# Fitting a minibinder to a bacterial AMP-binding enzyme domain

How can a small helical protein grip a surface where oily side chains, exposed backbone and charged groups lie side by side? Nonpolar atoms gain from burial, while polar ones need new partners when they give up water. That was the problem posed by this site on a bacterial AMP-binding enzyme C-terminal domain-containing protein.

Target sequence: MVGRRATDLIKCGGFKIGAGEIETCLLEHPDVAEVAVVGEPDDDLGERIVAFVVARDPARPPPAEQLVDLVARALAPHKRPRDVRFVEALPRNAMGKVIKARLSRP

Starting binder, 80 residues: SLRLEARRFAEKMLRRQRKLMPSFKERKEVLRDPGFKQLMFDAIRDNFRDENPDFSPEMERVLRKEFDLAAEEILKMPNQ

Backbone model:
Amino acid sequence: MVGRRATDLIKCGGFKIGAGEIETCLLEHPDVAEVAVVGEPDDDLGERIVAFVVARDPARPPPAEQLVDLVARALAPHKRPRDVRFVEALPRNAMGKVIKARLSRP
Amino acid sequence: SLRLEARRFAEKMLRRQRKLMPSFKERKEVLRDPGFKQLMFDAIRDNFRDENPDFSPEMERVLRKEFDLAAEEILKMPNQ
Repeated sequence: MVGRRATDLIKCGGFKIGAGEIETCLLEHPDVAEVAVVGEPDDDLGERIVAFVVARDPARPPPAEQLVDLVARALAPHKRPRDVRFVEALPRNAMGKVIKARLSRP
Repeated sequence: SLRLEARRFAEKMLRRQRKLMPSFKERKEVLRDPGFKQLMFDAIRDNFRDENPDFSPEMERVLRKEFDLAAEEILKMPNQ
């Protein structure tokens, strides 16, 4: 078991929440092609959960609220993304892995 | 004292955790669900341990007691 442990856990509201389980949940949505979930600094929660989503059809992305509700129902309400950002592509290294550091903004 | 520190920490974390629930109804209901209540305590314990380098089984037992008492007080309050 090897991975990016520092970027796989989001400390939101005192919970340690796995970015990967949220990503897996969102990838089950038929209109989601790719997703990367990160924690961003949040003054109130410590970190807030943000989902960067590549829609299968860029002209017709699913409503952000539909994706938030999917996570809340399939996993748990406290694991829902606070923000969903639709993007044209996820940044990837030469190995094809998402570079989550390029998604977070100060 | 350890007991007072643990109680203040549990109360702070419970307020944060309950803010993540989408409704007032769910804010109480999560404390009645033994499985989710355990998840809430696990998160509180992990955060307390991160802030307390000398964390011990005794400190965990005290934290558990104060968490349970704080949760019971919330359940006794009128709904908000």

All structures and outcomes here came from computation, so stronger and weaker describe predictions, not measured affinities.

The target offered C12, F15 and L45 on strands, P77 and H78 in a helix, and G13, G14, D44, A76, R80 and R82 in loops. Every replacement was made in the binder, starting from the best design so far.

## 1. Positions 16 and 36

The first mutant changed R to Y at position 16, in helix 1, and F to Q at position 36, in helix 3. The arginine had rested against target G13, and the phenylalanine against target F15 and H78.

Predicted affinity fell sharply, and no reliable pose emerged. Losing an aromatic ring at 36 may have hurt, but either replacement could have been responsible.

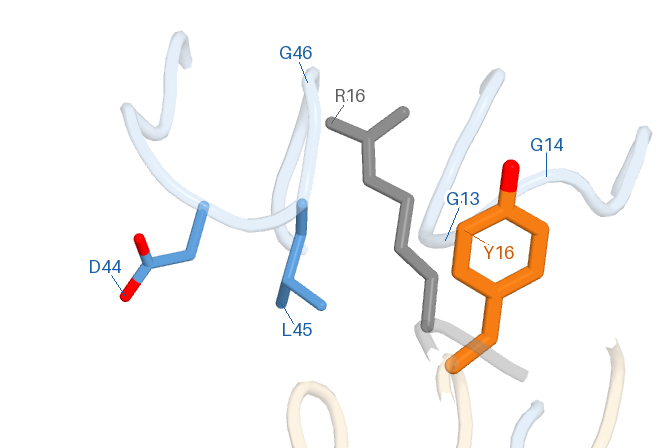
R to Y at position 16 near target G13, D44 and L45, with the old side chain gray, the new one orange and target residues blue. The close-ups each come from a single predicted structure, whose polar contacts are dashed; some don't hold up in repeat predictions, and the text doesn't count them.

## 2. Positions 36 and 47

Next came F to M at position 36 and N to D at position 47, both in helix 3. The ring had touched target F15 and H78, while the asparagine hydrogen-bonded to the backbone of target G14.

The modelled interaction got weaker, and the binder's placement became uncertain. Methionine lacks a flat face, and aspartate cannot donate a hydrogen bond as asparagine can. Either might have mattered.

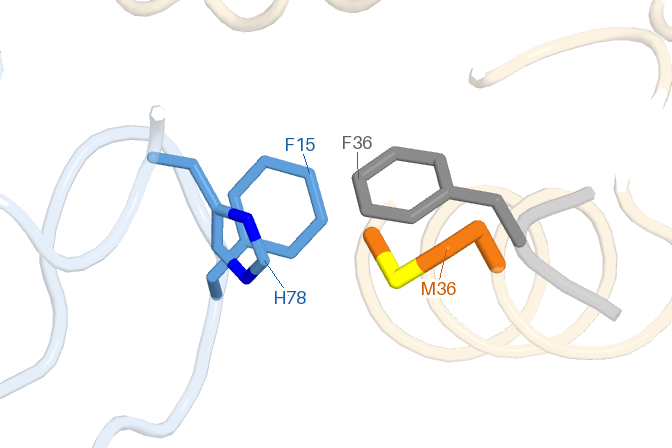
F to M at position 36, beside target F15 and H78.

## 3. Positions 36 and 47

This mutant paired F to M at position 36 with N to Y at position 47, altering the same contacts with target F15, H78 and G14.

Predicted affinity dropped, again without a dependable pose. Methionine was common to both mutants, but so was the loss of asparagine, leaving the cause unresolved.

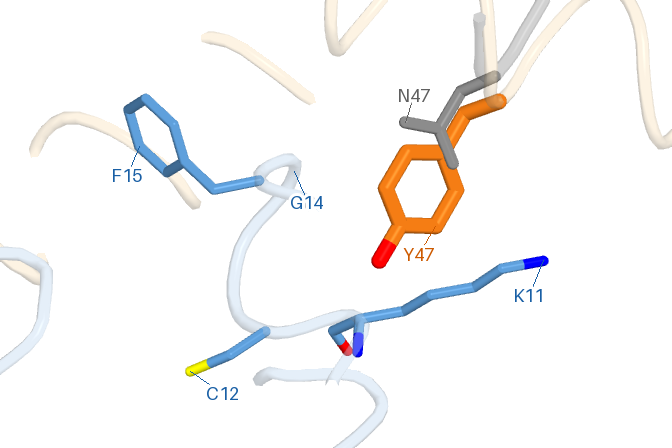
N to Y at position 47, near target K11, C12, G14 and F15.

## 4. Positions 36 and 39

Helix 3 received F to Y at position 36 and L to I at position 39. The phenylalanine had lain against target F15 and H78, and the leucine had only grazed F15.

The modelled interaction got stronger, making this the best design so far. Y36 packed on target P77 and H78 and hydrogen-bonded to H78, including its backbone, while I39 brushed F15 and H78. Elsewhere, binder E26 gained a salt bridge to target R80, and binder M21 left H78. Adding a hydroxyl while keeping the ring plausibly helped, though neither replacement was tested alone.

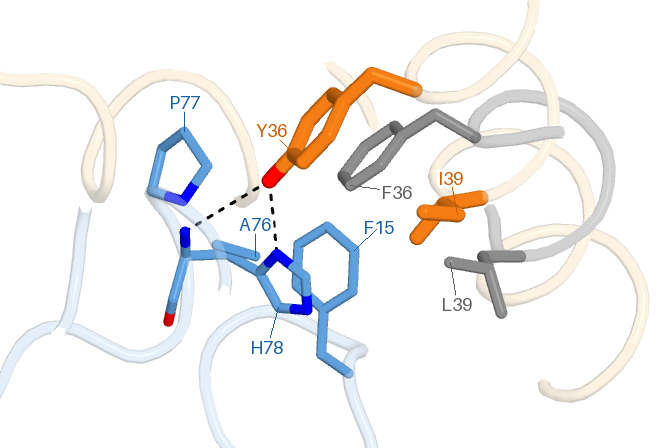
F to Y at position 36 and L to I at position 39, with target F15, A76, P77 and H78.

## 5. Positions 21 and 36

The replacements were M to A at position 21, in the loop after helix 1, and Y to W at position 36. Both old residues had touched target P77, and the tyrosine had also bonded to H78.

Predicted affinity plunged, and no convincing complex formed. Alanine offers less packing surface, while tryptophan adds bulk and lacks the hydroxyl. Their effects could not be separated.

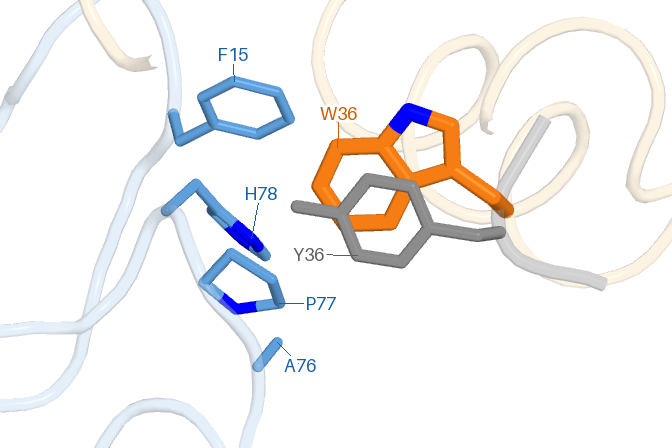
Y to W at position 36, among target F15, A76, P77 and H78.

## 6. Position 20

A single replacement, L to Y at position 20, altered the helix 1 residue nestled among target C12, F15, L45 and H78.

The modelled interaction became much weaker, with no trustworthy pose. A hollow that suited leucine probably could not accommodate a longer, rigid aromatic side chain.

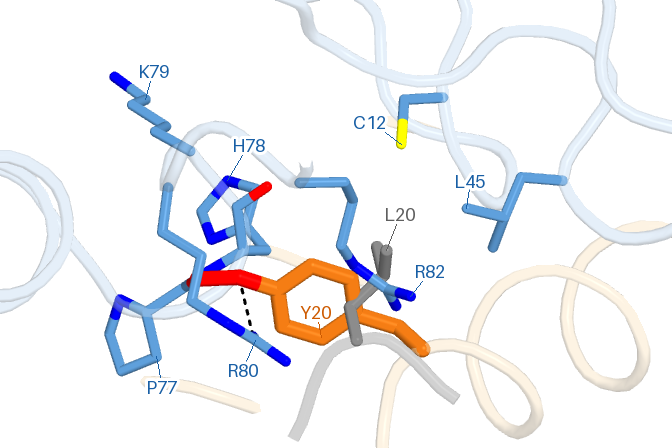
L to Y at position 20, near target C12, L45, H78 and R80.

## 7. Position 16

This mutant carried R to M at position 16. In the best design so far, the arginine packed on target G13 and hydrogen-bonded to the backbone of D44 and L45.

Predicted affinity rose, and the replacement was kept. Methionine gave up those hydrogen bonds but lay against both G13 and L45. A long, flexible, nonpolar chain may have covered this patch without the cost of partly burying a charge.

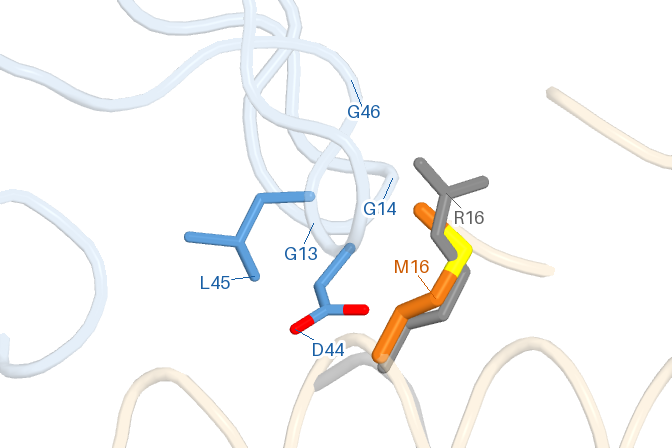
R to M at position 16, beside target G13, D44 and L45.

## 8. Position 22

In the loop, P to L at position 22 replaced a residue that had made only glancing contact with target R80.

The modelled interaction strengthened, and leucine was carried forward. It packed on R80, perhaps using the hydrocarbon stretch of that arginine. Binder E26 and I39 also settled onto target P77 and F15, respectively, although binder M16 slipped off L45. Removing proline may have let the loop adjust.

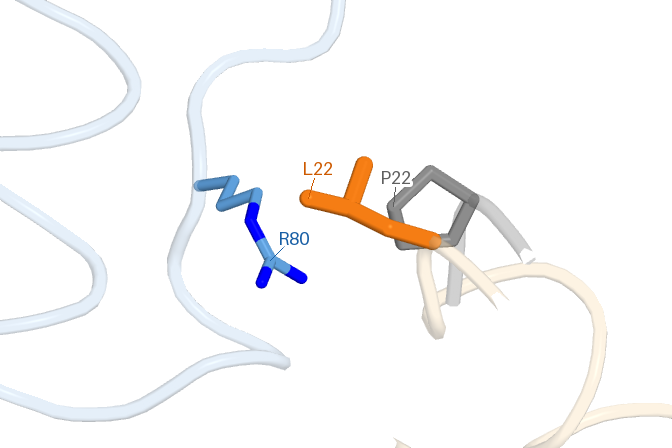
P to L at position 22, next to target R80.

## 9. Position 16

Here the replacement was M to S at position 16, where methionine had been resting on target G13.

Predicted affinity fell steeply. Serine still touched G13 and added a hydrogen bond to the target's D44 backbone, but binder E26 and I39 lost their packing on P77 and F15. The new bond apparently could not make up for a shorter, more polar side chain.

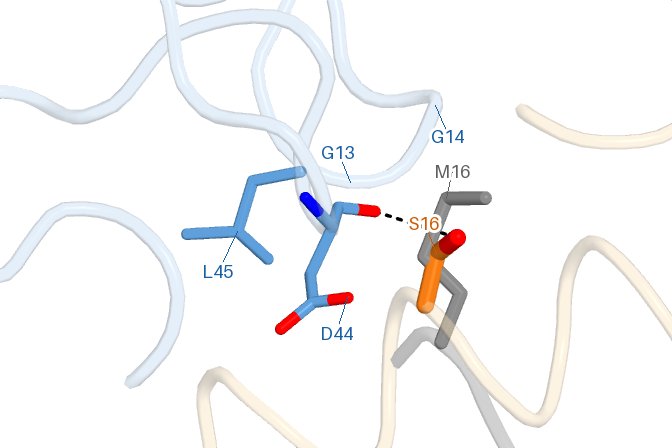
M to S at position 16, with target G13, G14, D44 and L45.

## 10. Position 29

E to R at position 29 reversed the charge of a helix 2 residue that had no consistent contact with the target.

The modelled interaction was essentially unchanged, and the replacement was not kept. Arginine merely skimmed target P77, suggesting that this position was too peripheral to matter much.

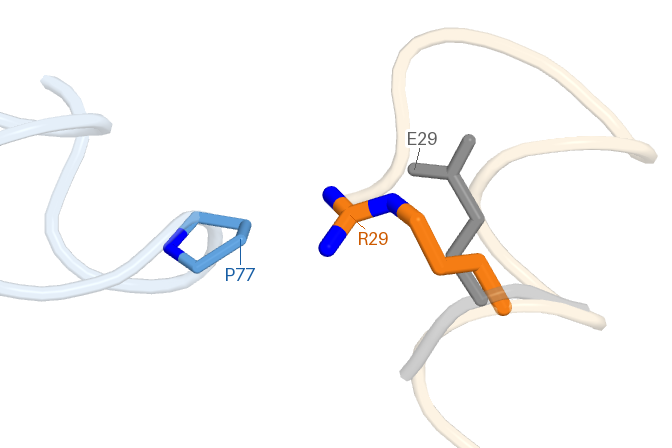
E to R at position 29, near target P77.

## 11. Positions 20 and 21

This mutant combined L to F at position 20 with M to W at position 21. The leucine had sat among target C12, F15, L45 and H78, its backbone bonded to R80, and the methionine had touched P77.

Predicted affinity fell a long way, leaving no credible pose. Crowding at 20 would fit the earlier tyrosine result, though the tryptophan may have contributed.

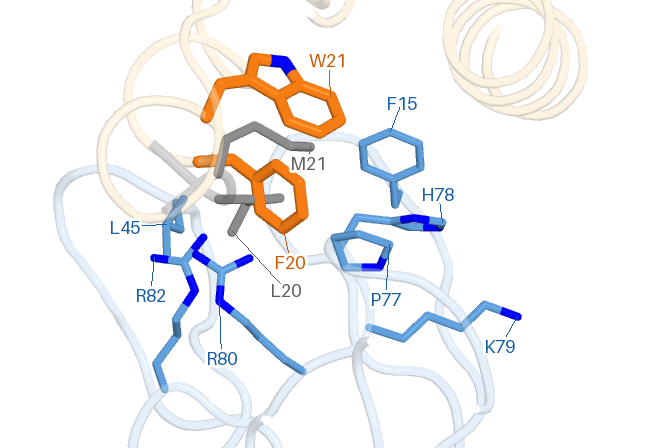
L to F at position 20 and M to W at position 21, near target F15, L45, P77, H78 and R80.

## 12. Positions 43 and 47

Helix 3 took A to G at position 43 and N to S at position 47. The alanine had met target F15, and the asparagine had bonded to the G14 backbone.

The modelled interaction got far weaker, and the pose was uncertain. Glycine removes a methyl group and tends to loosen helices, while serine may have been too short to reach G14. Either could explain the loss.

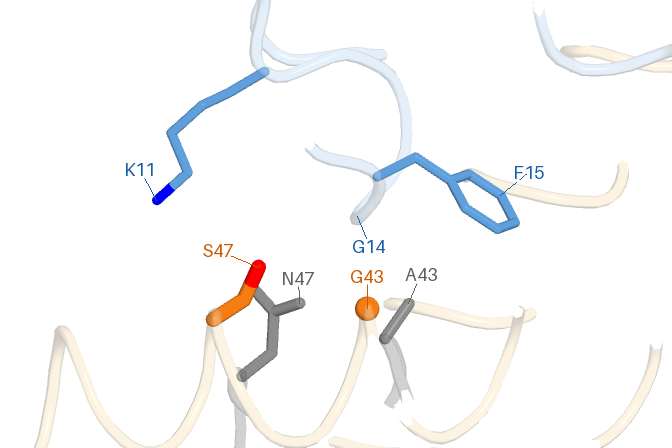
A to G at position 43 and N to S at position 47, with target K11, G14 and F15.

## 13. Position 26

In helix 2, E to W at position 26 replaced a glutamate that packed on target P77 and formed a salt bridge with R80.

Predicted affinity dropped heavily. Tryptophan only brushed target A72 and P77. Binder M16, S23 and F24 found contacts with target L45, R80 and A72, respectively, but binder K19, L22 and I39 lost theirs with R82, R80 and F15. Trading the charge pair for bulk seemed to shift the binder into a poorer fit.

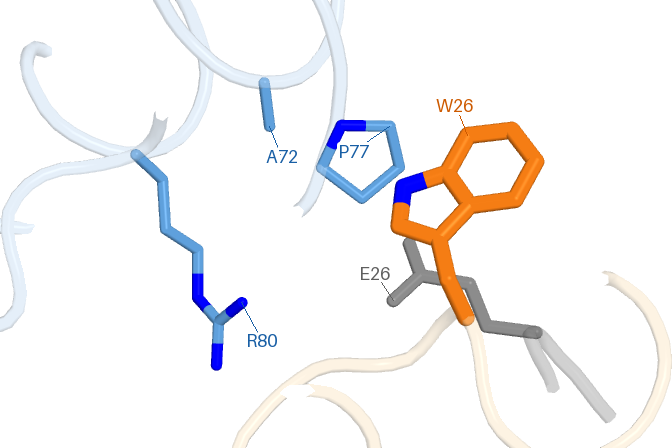
E to W at position 26, near target A72, P77 and R80.

## 14. Position 16

M to N at position 16 put an amide where methionine had packed on target G13.

The modelled interaction weakened greatly. Asparagine kept that contact, and binder K19 reached target L45. However, binder Y36 lost its bond to the H78 backbone, while E26 and I39 came away from target P77 and F15. As with serine, a short polar residue seemed to unsettle distant contacts.

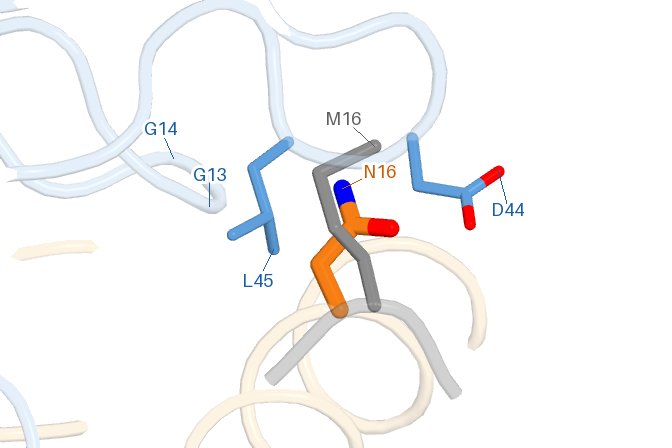
M to N at position 16, beside target G13, G14, D44 and L45.

## 15. Positions 40 and 64

The replacements were M to I at position 40, in helix 3, and R to K at position 64, in helix 4. The methionine had scarcely reached target F15, and the arginine had no lasting target contact.

Predicted affinity rose, and both were retained. I40 packed on F15, binder Q17 gained a hydrogen bond to the target's G13 backbone, and K64 stayed clear of the interface. Branched isoleucine against the ring was the likelier cause, though it was not isolated.

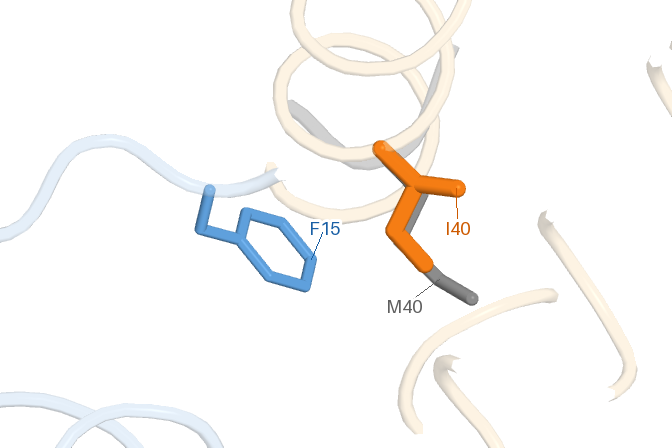
M to I at position 40, next to target F15.

## 16. Positions 17 and 36

This mutant joined Q to S at position 17 with Y to H at position 36. The glutamine had touched target F15 and bonded to the G13 backbone. The tyrosine had packed on target A76, P77 and H78 and hydrogen-bonded to H78.

The modelled interaction became far weaker, with no reliable placement. Both new side chains were shorter, and either may have fallen short of its partners.

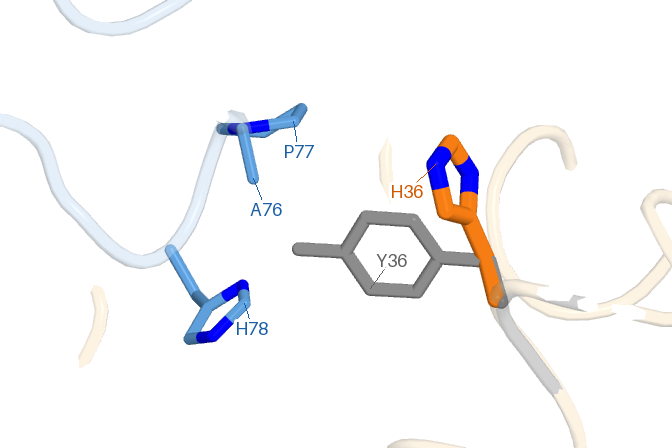
Y to H at position 36, laid onto the earlier design's pose, with target A76, P77 and H78.

## What the target favored

The best design overall was mutant 15, carrying the replacements M16, L22, Y36, I39, I40 and K64. Its interface was confidently modelled, and its predicted affinity was far above the starting binder's.

Final binder: SLRLEARRFAEKMLRMQRKLMLSFKERKEVLRDPGYKQIIFDAIRDNFRDENPDFSPEMERVLKKEFDLAAEEILKMPNQ

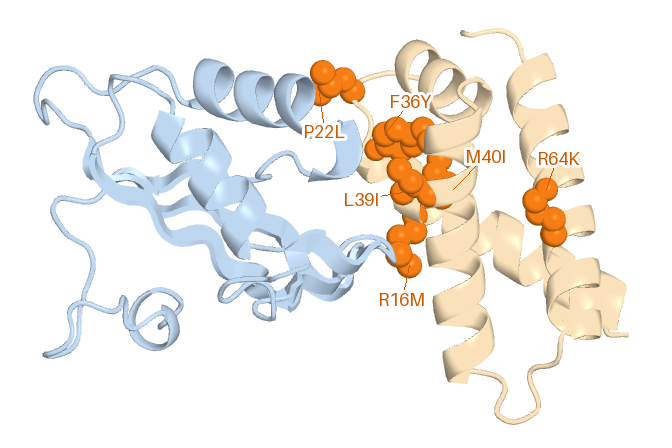
The whole final complex, with the target pale blue, the binder pale orange and the side chains that differ from the start as orange spheres.

The predictions favored a nonpolar core, with binder L20 among target C12, F15, L45 and H78, and binder I39, I40 and A43 against F15. They preferred methionine at 16 over target G13, and leucine at 22 against R80. Tyrosine at 36 supplied both packing and hydrogen bonds around target H78, with binder M21 on neighboring P77.

Polar residues completed the interface. The amides of binder Q17 and N47 met the backbone of target G13 and G14, while binder K19 and E26 paired with the opposite charges of target D44 and R80.

The predictions argued against aromatic bulk at 20, short polar residues at 16, and tryptophan in place of the glutamate at 26. They also favored keeping Q17, M21, Y36, A43 and N47, though less certainly, since those positions were only ever changed alongside another.